Studying an antibody Fv against 4-hydroxybenzoyl-CoA thioesterase

One arginine gives this site its character. It sits in a loop of the target, directly after a second arginine that belongs to a strand, so a binder landing here meets a concentrated patch of positive charge. Beside the patch lie a greasy area rich in leucine and a helix that carries both acidic and basic residues.

The target is 4-hydroxybenzoyl-CoA thioesterase from Sutterellaceae, an enzyme that splits 4-hydroxybenzoyl-CoA into 4-hydroxybenzoate and coenzyme A. The structures and outcomes below are all computed, taken from a model's own judgement of the interface, and none has been measured. Whether any of these designs really binds is unknown.

Target sequence (possibly one domain of the protein): MPTPISQEFIWSARVYFEDTDAGGVVYHASYLKFFERARTEFLRSLGWSQNALLEMKTCAFVVSDLSIQFKRPAKLDDELEIRSTLKSLRRASFVFDQRAYKGETLMTAAEVRVVCIDPLKGVPTAIPSPIFETIEKLLLVNPNATE
Starting design, heavy chain then light chain: VH: EVQLVESGGGLIQPGGSLRLSCAASGLTISDNRMSWVRQAPGKGLEWVSVISVSGFTFYADSVKGRFTISRDNSKNTLYLQMNSLRAEDTAVYYCARLQDIDSSWGQGTLVTVSS VL: DIQMTQSPSSLSASVGDRVTITCQASQDISIELNWYQQKPGKAPKLLIYDASILQTGVPSRFSGSGSGTDFTFTISSLQPEDIATYYCQQETVSSITFGQGTRLEIK

Computed backbone of the complex, before any changes:
Amino acid sequence: MPTPISQEFIWSARVYFEDTDAGGVVYHASYLKFFERARTEFLRSLGWSQNALLEMKTCAFVVSDLSIQFKRPAKLDDELEIRSTLKSLRRASFVFDQRAYKGETLMTAAEVRVVCIDPLKGVPTAIPSPIFETIEKLLLVNPNATE
Amino acid sequence: EVQLVESGGGLIQPGGSLRLSCAASGLTISDNRMSWVRQAPGKGLEWVSVISVSGFTFYADSVKGRFTISRDNSKNTLYLQMNSLRAEDTAVYYCARLQDIDSSWGQGTLVTVSS
Amino acid sequence: DIQMTQSPSSLSASVGDRVTITCQASQDISIELNWYQQKPGKAPKLLIYDASILQTGVPSRFSGSGSGTDFTFTISSLQPEDIATYYCQQETVSSITFGQGTRLEIK
Repeated sequence: MPTPISQEFIWSARVYFEDTDAGGVVYHASYLKFFERARTEFLRSLGWSQNALLEMKTCAFVVSDLSIQFKRPAKLDDELEIRSTLKSLRRASFVFDQRAYKGETLMTAAEVRVVCIDPLKGVPTAIPSPIFETIEKLLLVNPNATE
Repeated sequence: EVQLVESGGGLIQPGGSLRLSCAASGLTISDNRMSWVRQAPGKGLEWVSVISVSGFTFYADSVKGRFTISRDNSKNTLYLQMNSLRAEDTAVYYCARLQDIDSSWGQGTLVTVSS
Repeated sequence: DIQMTQSPSSLSASVGDRVTITCQASQDISIELNWYQQKPGKAPKLLIYDASILQTGVPSRFSGSGSGTDFTFTISSLQPEDIATYYCQQETVSSITFGQGTRLEIK
């Protein structure tokens, strides 16, 4: 039987002065920005640019829950590799597992739940079918990623 | 207004076969994960099968190899082919969309497997 | 497969009582748990999804809480129309599991 392979999206960021405190240590909040950019580029790689998502008008993706663990401090001029995978899919939400690495050292890990919100009603609504199917296919390649 | 209407239930002897149908209106079968759920008389709910939006199929262990879920997108209809029926398959069978918001269920169709 | 264990299996209470039903998952399912109500002779109805979010049109006396493996469903003040069997349910992309149900009756 074939073993499903996890789809891991990789996006890299250089740590700049703006990302760090006076001692050159990355602010905790800067990781949130790195993770958000990685999620944006993950969706783009699947065919869903920010402009394409804005034109849908039936769904606005928002973060509803985030848990984050800071394991080791990154510093100015480090190159971080943000590794993102999809963990779960519900009708109105999906979850990213995101990890920031310096080389092979894990620096920070997060779980991020993204919810599709109807912009007019402000309540959760179904993820548009083309996006849902794309995420579903990625998760079905890795059955161990289900929640 | 979503409607799911099951049909094809009835009385059948052990070892027999039945095909259940679920006609949908107000939702598009191919855009949704669609499930069959059964409930034996006086018992709880038991998930039977799901077909994903992408067309992958999954089954409860109790029915693997005997039941096949499918859909006909041109008729907007979900199917459950049930072969090698056993007495323990006796239940009301529901067609359902189960996910985290706004679930939809049919009224169910009774399948009775008895000599 | 993920097993879902509900407690109690049946419960008798008076109108106005606070009712609590629990559900335990055999492994961590985060908040991805639903609660259903099924009245006799009818199809189940979704009340709560994602452990704590009320479905549109569900009265505020219903609530849910929990994460990980332990979940609680509460009716703050039991009404006569709340006589039903209640189920917890989890879902992954490849499998779905219901709890065994809790039958609620009025004294």

Residues are numbered sequentially along each chain. The two arginines are the target's R90 and R91. In the starting model, heavy-chain D100, I101 and D102 in CDR-H3 gather around R91, while light-chain D50 and N34 reach R90 and light-chain E32 pairs with R113. CDR-H2 lies along the target helix that holds E133, E136, K137 and L140. This starting design is the first reference, and a mutant replaces it only if it is predicted to be better.

1. Q: The first mutant carries S to Q at position 54 of the heavy chain, in CDR-H2. Does a longer polar side chain suit this spot?
A: No, the mutant is far inferior by the score, and the reference stays. In the reference, S54 hydrogen-bonds to the target's E136 through both its backbone and its side chain, and it touches K137. With Q54 the model finds no reliable placement, so there are no new contacts to read. Perhaps the extra length is hard to fit.

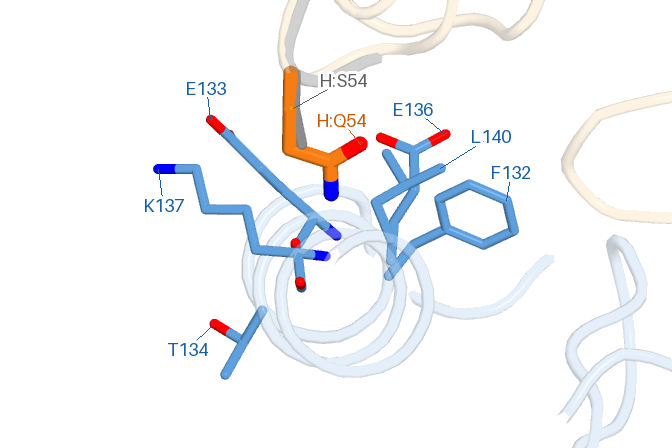
Heavy-chain S54 to Q laid onto the earlier design's pose, with the old side chain gray, the new one orange and the target's F132, E133, T134, E136, K137 and L140 blue. Only one of the repeated predictions is pictured each time, with dashes for its possible hydrogen bonds; the text follows the consensus of the predictions, so the two can differ.

2. Q: The same serine now becomes a lysine: S to K at position 54 of the heavy chain. What does a long, positive side chain do?
A: Predicted affinity is lower, and the reference is kept. K54 forms a salt bridge with the target's E133 and keeps the backbone hydrogen bond to E136, and heavy-chain Q99 gains a hydrogen bond to the backbone of R91. Gone are the serine side chain's hydrogen bond to E136 and its contact with K137. The new salt bridge apparently does not make up for a small polar group that fits.

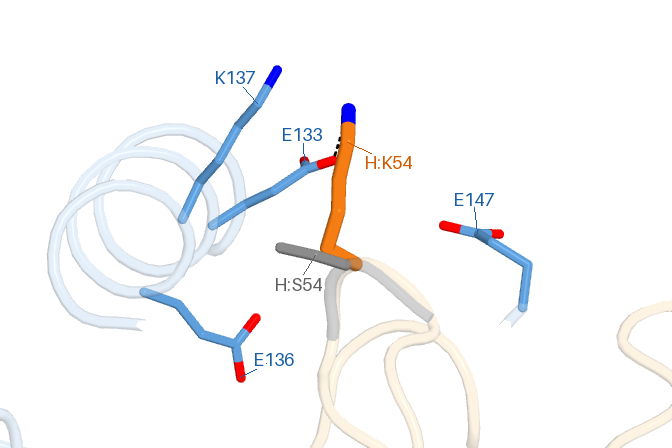
Heavy-chain S54 to K, with the target's E133, E136, K137 and E147.

3. Q: Two residues earlier in CDR-H2, the mutation is S to D at position 52 of the heavy chain. How does an acid fare there?
A: It is predicted to be strongly deleterious, so nothing changes in the reference. S52 rests against the target's E136, and with D52 the model no longer settles on a dependable pose. A likely reason is charge, since the mutation puts a negative group beside a negative residue.

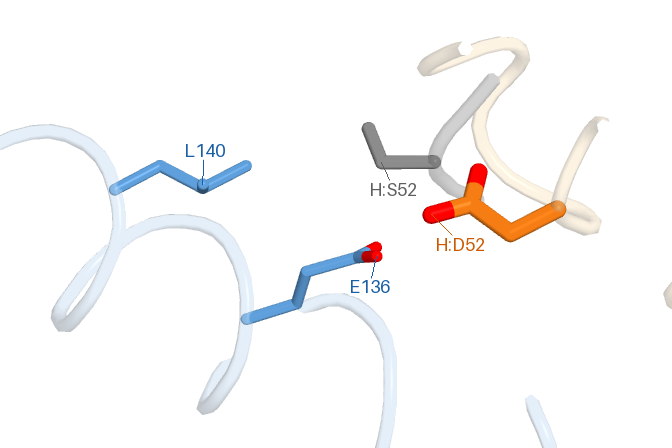
Heavy-chain S52 to D, with the target's E136 and L140.

4. Q: Turn to the light-chain framework, where the mutation is Y to L at position 49. Can an aliphatic side chain stand in for the aromatic one?
A: The mutant is inferior by the score, and the reference holds. Y49 only grazes the target's P124, and L49 only grazes R90. The visible losses lie elsewhere: the salt bridge from heavy-chain R33 to E136, the backbone hydrogen bond from heavy-chain I101 to R91, and the contact of light-chain I31 with R113. The contacts do not show how position 49 would cause them.

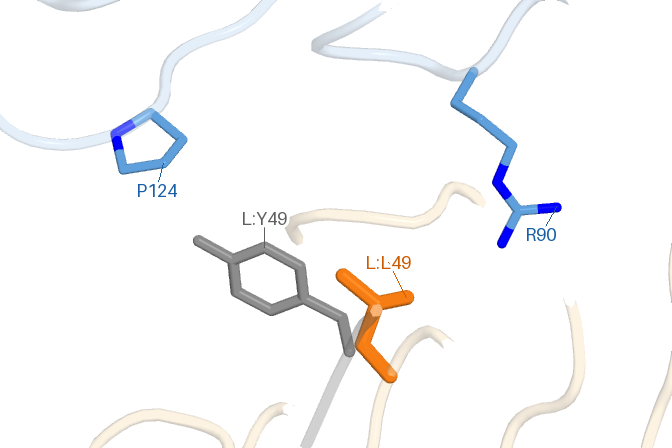
Light-chain Y49 to L, with the target's R90 and P124.

5. Q: In CDR-L2, the next mutant has D to G at position 50 of the light chain. What follows from removing this side chain?
A: The mutation is predicted to be deleterious and is not carried forward. D50 forms a salt bridge with the target's R90, whereas G50 has no lasting contact with the target. Light-chain E32 picks up a salt bridge with R90, yet this seems to be only partial compensation for the lost acid.

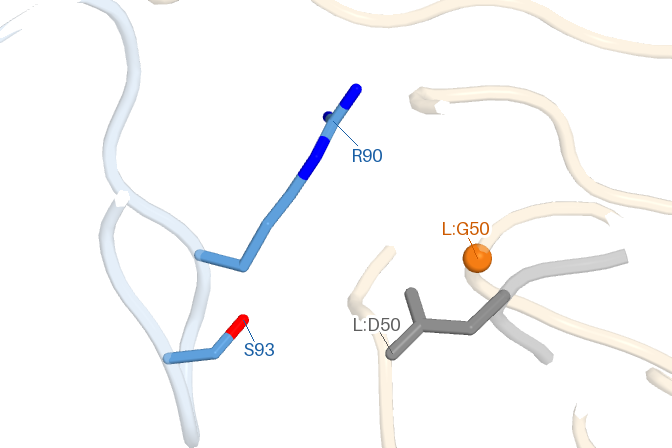
Light-chain D50 to G, with the target's R90 and S93.

6. Q: Back in CDR-H2, the mutation is S to P at position 54 of the heavy chain. Does a compact but nonpolar residue work?
A: Predicted affinity is much lower, and the reference remains as it was. The serine's hydrogen bonds to the target's E136 and its contact with K137 have no readable replacement, because the model gives no trustworthy pose for P54. Proline's side chain is nonpolar and cannot form the hydrogen bond that serine's does, which may be part of the reason.

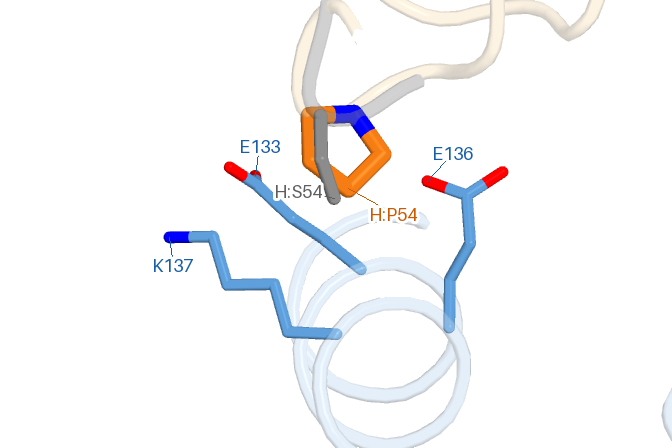
Heavy-chain S54 to P laid onto the earlier design's pose, with the target's E133, E136 and K137.

7. Q: In CDR-L3, the mutation is V to L at position 93 of the light chain. Does a slightly larger greasy side chain matter?
A: Yes, this mutant is superior by the score and becomes the new reference, so L93 is carried forward. V93 already touches the target's L139 and L140, and L93 keeps both while also reaching L89. The probable reason is simple: a larger nonpolar side chain covers more of a nonpolar patch.

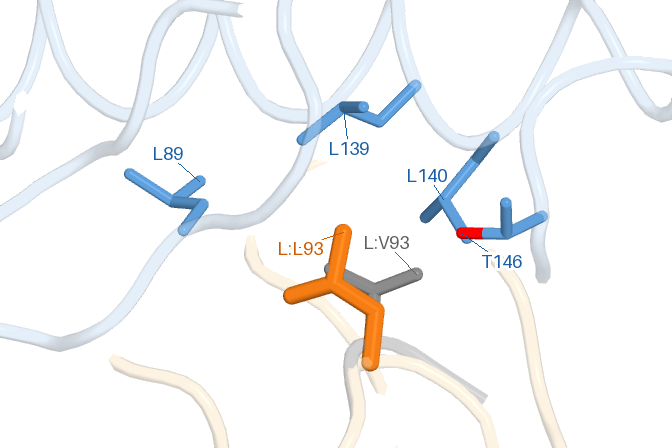
Light-chain V93 to L, with the target's L89, L139, L140 and T146.

8. Q: With L93 in place, the mutation is S to G at position 52 of the heavy chain. What happens when this side chain is removed?
A: It is predicted to be beneficial, and the reference now carries both G52 and L93. S52 rests against the target's E136, which G52 merely brushes. Elsewhere, heavy-chain F56 now touches K137 and heavy-chain D100 forms a salt bridge with R90, though heavy-chain R33 loses its salt bridge with E136. The smallest residue may simply ease crowding beside E136.

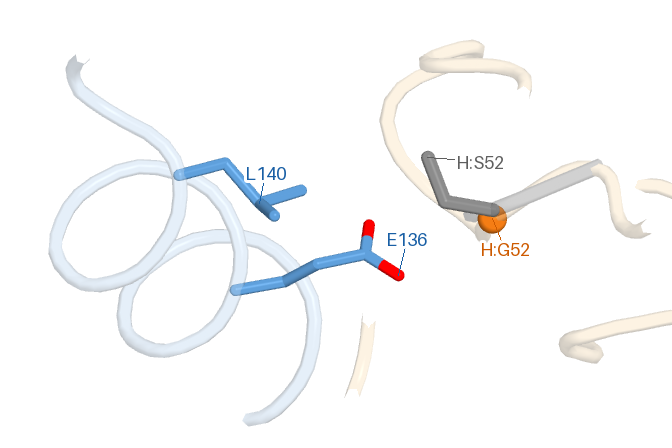
Heavy-chain S52 to G, with the target's E136 and L140.

9. Q: In CDR-H3, the mutation is D to Q at position 102 of the heavy chain. Can a neutral polar side chain replace the acid?
A: Not by this prediction: the mutant is inferior by the score, and the reference stands. In the current reference D102 forms a salt bridge with the target's R91, while Q102 offers it a hydrogen bond instead. Heavy-chain I101 gains contact with P124, but that does not rescue the mutant. Losing the negative charge opposite an arginine is a reasonable explanation.

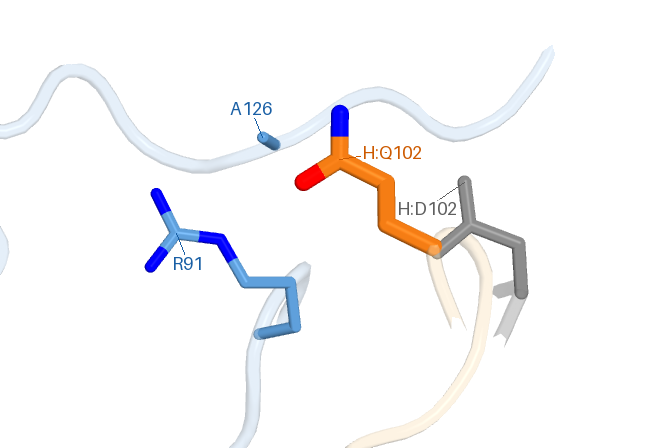
Heavy-chain D102 to Q, with the target's R91 and A126.

10. Q: The next mutant has F to P at position 56 of the heavy chain, in CDR-H2. Is the aromatic ring needed?
A: Apparently not, as the mutation is predicted to be neutral; the reference keeps F56. The phenylalanine lies against the target's K137 and L140, and P56 holds on to L140 alone. Proline is also nonpolar, which may be enough to preserve the useful part of this contact.

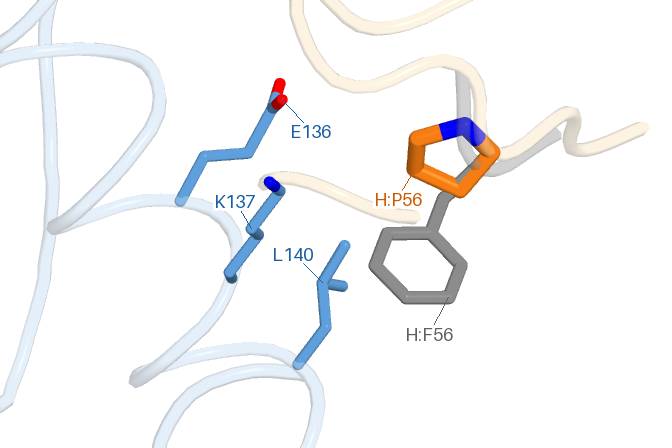
Heavy-chain F56 to P, with the target's E136, K137 and L140.

11. Q: Light-chain position 49 comes up again, this time as Y to D. Does an acid suit a framework position near the arginines?
A: Predicted affinity is lower, so Y49 stays in the reference. The tyrosine makes slight contact with the target's P124, and D49 makes equally slight contact with R90, with no salt bridge. Meanwhile heavy-chain D100 no longer lies against R91 and A92, and heavy-chain D102 loses its salt bridge with R91. Why a change at position 49 should disturb them is not clear from the contacts.

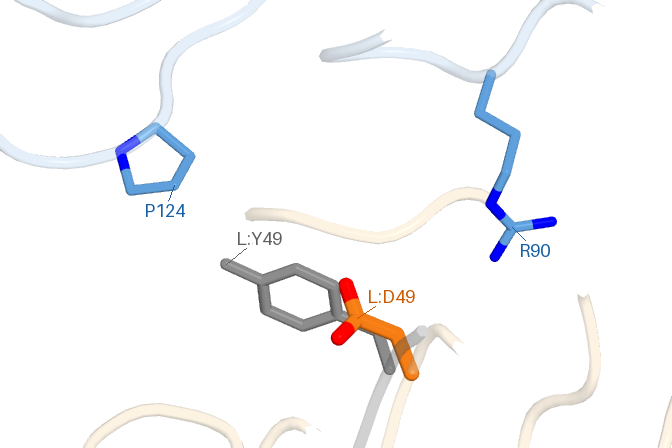
Light-chain Y49 to D, with the target's R90 and P124.

12. Q: In CDR-H1, the mutation is N to D at position 32 of the heavy chain. Does another acid facing the positive patch help?
A: It makes no real difference by the score, and the reference is unchanged. N32 hardly meets the target's R91, whereas D32 forms a salt bridge with it, and heavy-chain R33 regains its salt bridge with E136. These look like gains on paper. Perhaps R91 is already well served by D102, so a further acid adds little.

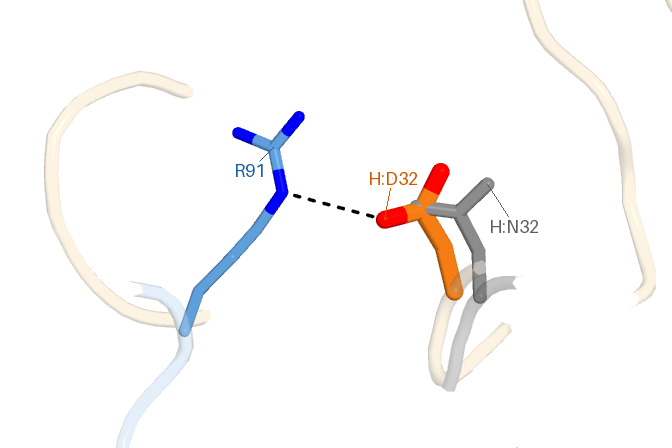
Heavy-chain N32 to D, with the target's R91.

13. Q: Position 54 of the heavy chain returns with S to R. How does the largest of the basic side chains do here?
A: The mutant is far inferior by the score and is set aside. In the current reference S54 touches the target's E133 and K137 and hydrogen-bonds to E136 through backbone and side chain. R54 leaves the model without a pose it can trust. Acids nearby might seem to welcome a positive charge, so bulk is the likelier obstacle.

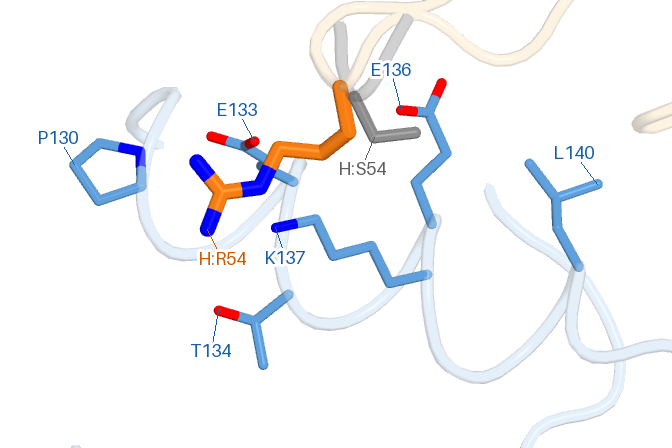
Heavy-chain S54 to R laid onto the earlier design's pose, with the target's P130, E133, T134, E136, K137 and L140.

14. Q: D to G at position 50 of the light chain is repeated, now on a reference carrying G52 and L93. Is the answer the same?
A: The direction is the same but the drop is larger: the mutation is predicted to be strongly deleterious, and D50 is retained. Its salt bridge with the target's R90 disappears, and light-chain E32 again forms one in its place. This time E32 also loses its contact with R113, and heavy-chain F56 loses K137. The missing negative charge again seems the simplest reason.

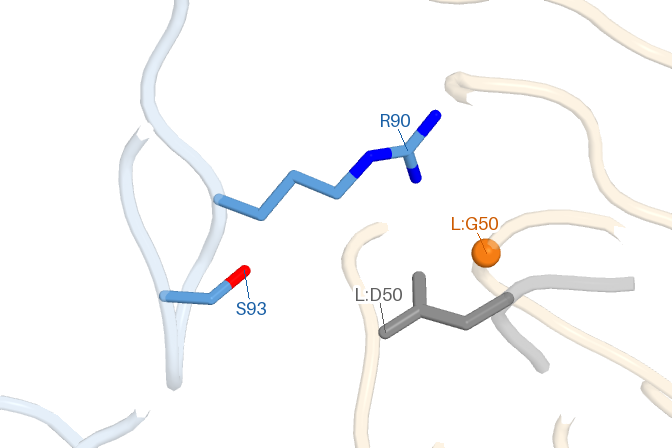
Light-chain D50 to G, with the target's R90 and S93.

15. Q: Position 56 of the heavy chain is changed once more, F to S. What if the side chain is both small and polar?
A: Predicted affinity is about the same, so the reference is not replaced. F56 lies against the target's K137 and L140, while S56 has only a faint contact with L140. Heavy-chain R33 regains its salt bridge with E136, which might offset the loss, though the contacts cannot prove it.

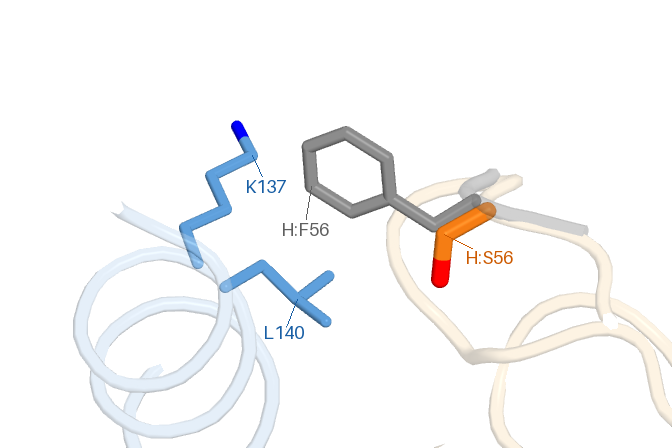
Heavy-chain F56 to S, with the target's K137 and L140.

The best design overall is therefore the reference holding S to G at heavy-chain position 52 and V to L at light-chain position 93. Together they make it far superior to the starting design by the score.

Final design, heavy chain then light chain: VH: EVQLVESGGGLIQPGGSLRLSCAASGLTISDNRMSWVRQAPGKGLEWVSVIGVSGFTFYADSVKGRFTISRDNSKNTLYLQMNSLRAEDTAVYYCARLQDIDSSWGQGTLVTVSS VL: DIQMTQSPSSLSASVGDRVTITCQASQDISIELNWYQQKPGKAPKLLIYDASILQTGVPSRFSGSGSGTDFTFTISSLQPEDIATYYCQQETLSSITFGQGTRLEIK

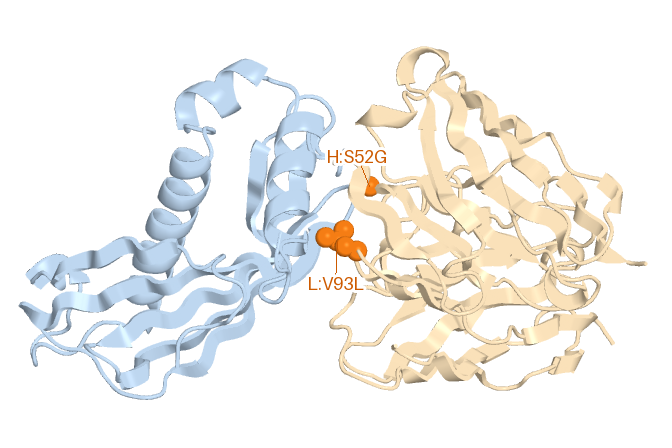
The whole final complex, with the target pale blue, the binder pale orange and the side chains that differ from the start shown as orange spheres.

What does this target want from a binder? Above all, the predictions favor acids facing its arginines. Light-chain D50 opposite R90 is the clearest case, since glycine is worse there on both backgrounds. Heavy-chain D102 opposite R91 also does better than glutamine. More acid is not always better, though: D at heavy-chain position 32 gains a salt bridge without a predicted benefit. Heavy-chain D100 and light-chain E32 also engage the arginines in the final model, but no mutation tests them directly.

Against the helix, heavy-chain position 54 favors a small polar serine that hydrogen-bonds to E136; glutamine, lysine, proline and arginine all do worse. At position 52, glycine is favored and an acid beside E136 is best avoided. Position 56 is tolerant, with phenylalanine, proline and serine scoring alike.

At light-chain position 93, the leucine patch of L89, L139 and L140 favors leucine over valine. Light-chain Y49 is best left alone, as both leucine and aspartate are predicted to be worse, for reasons the contacts leave open.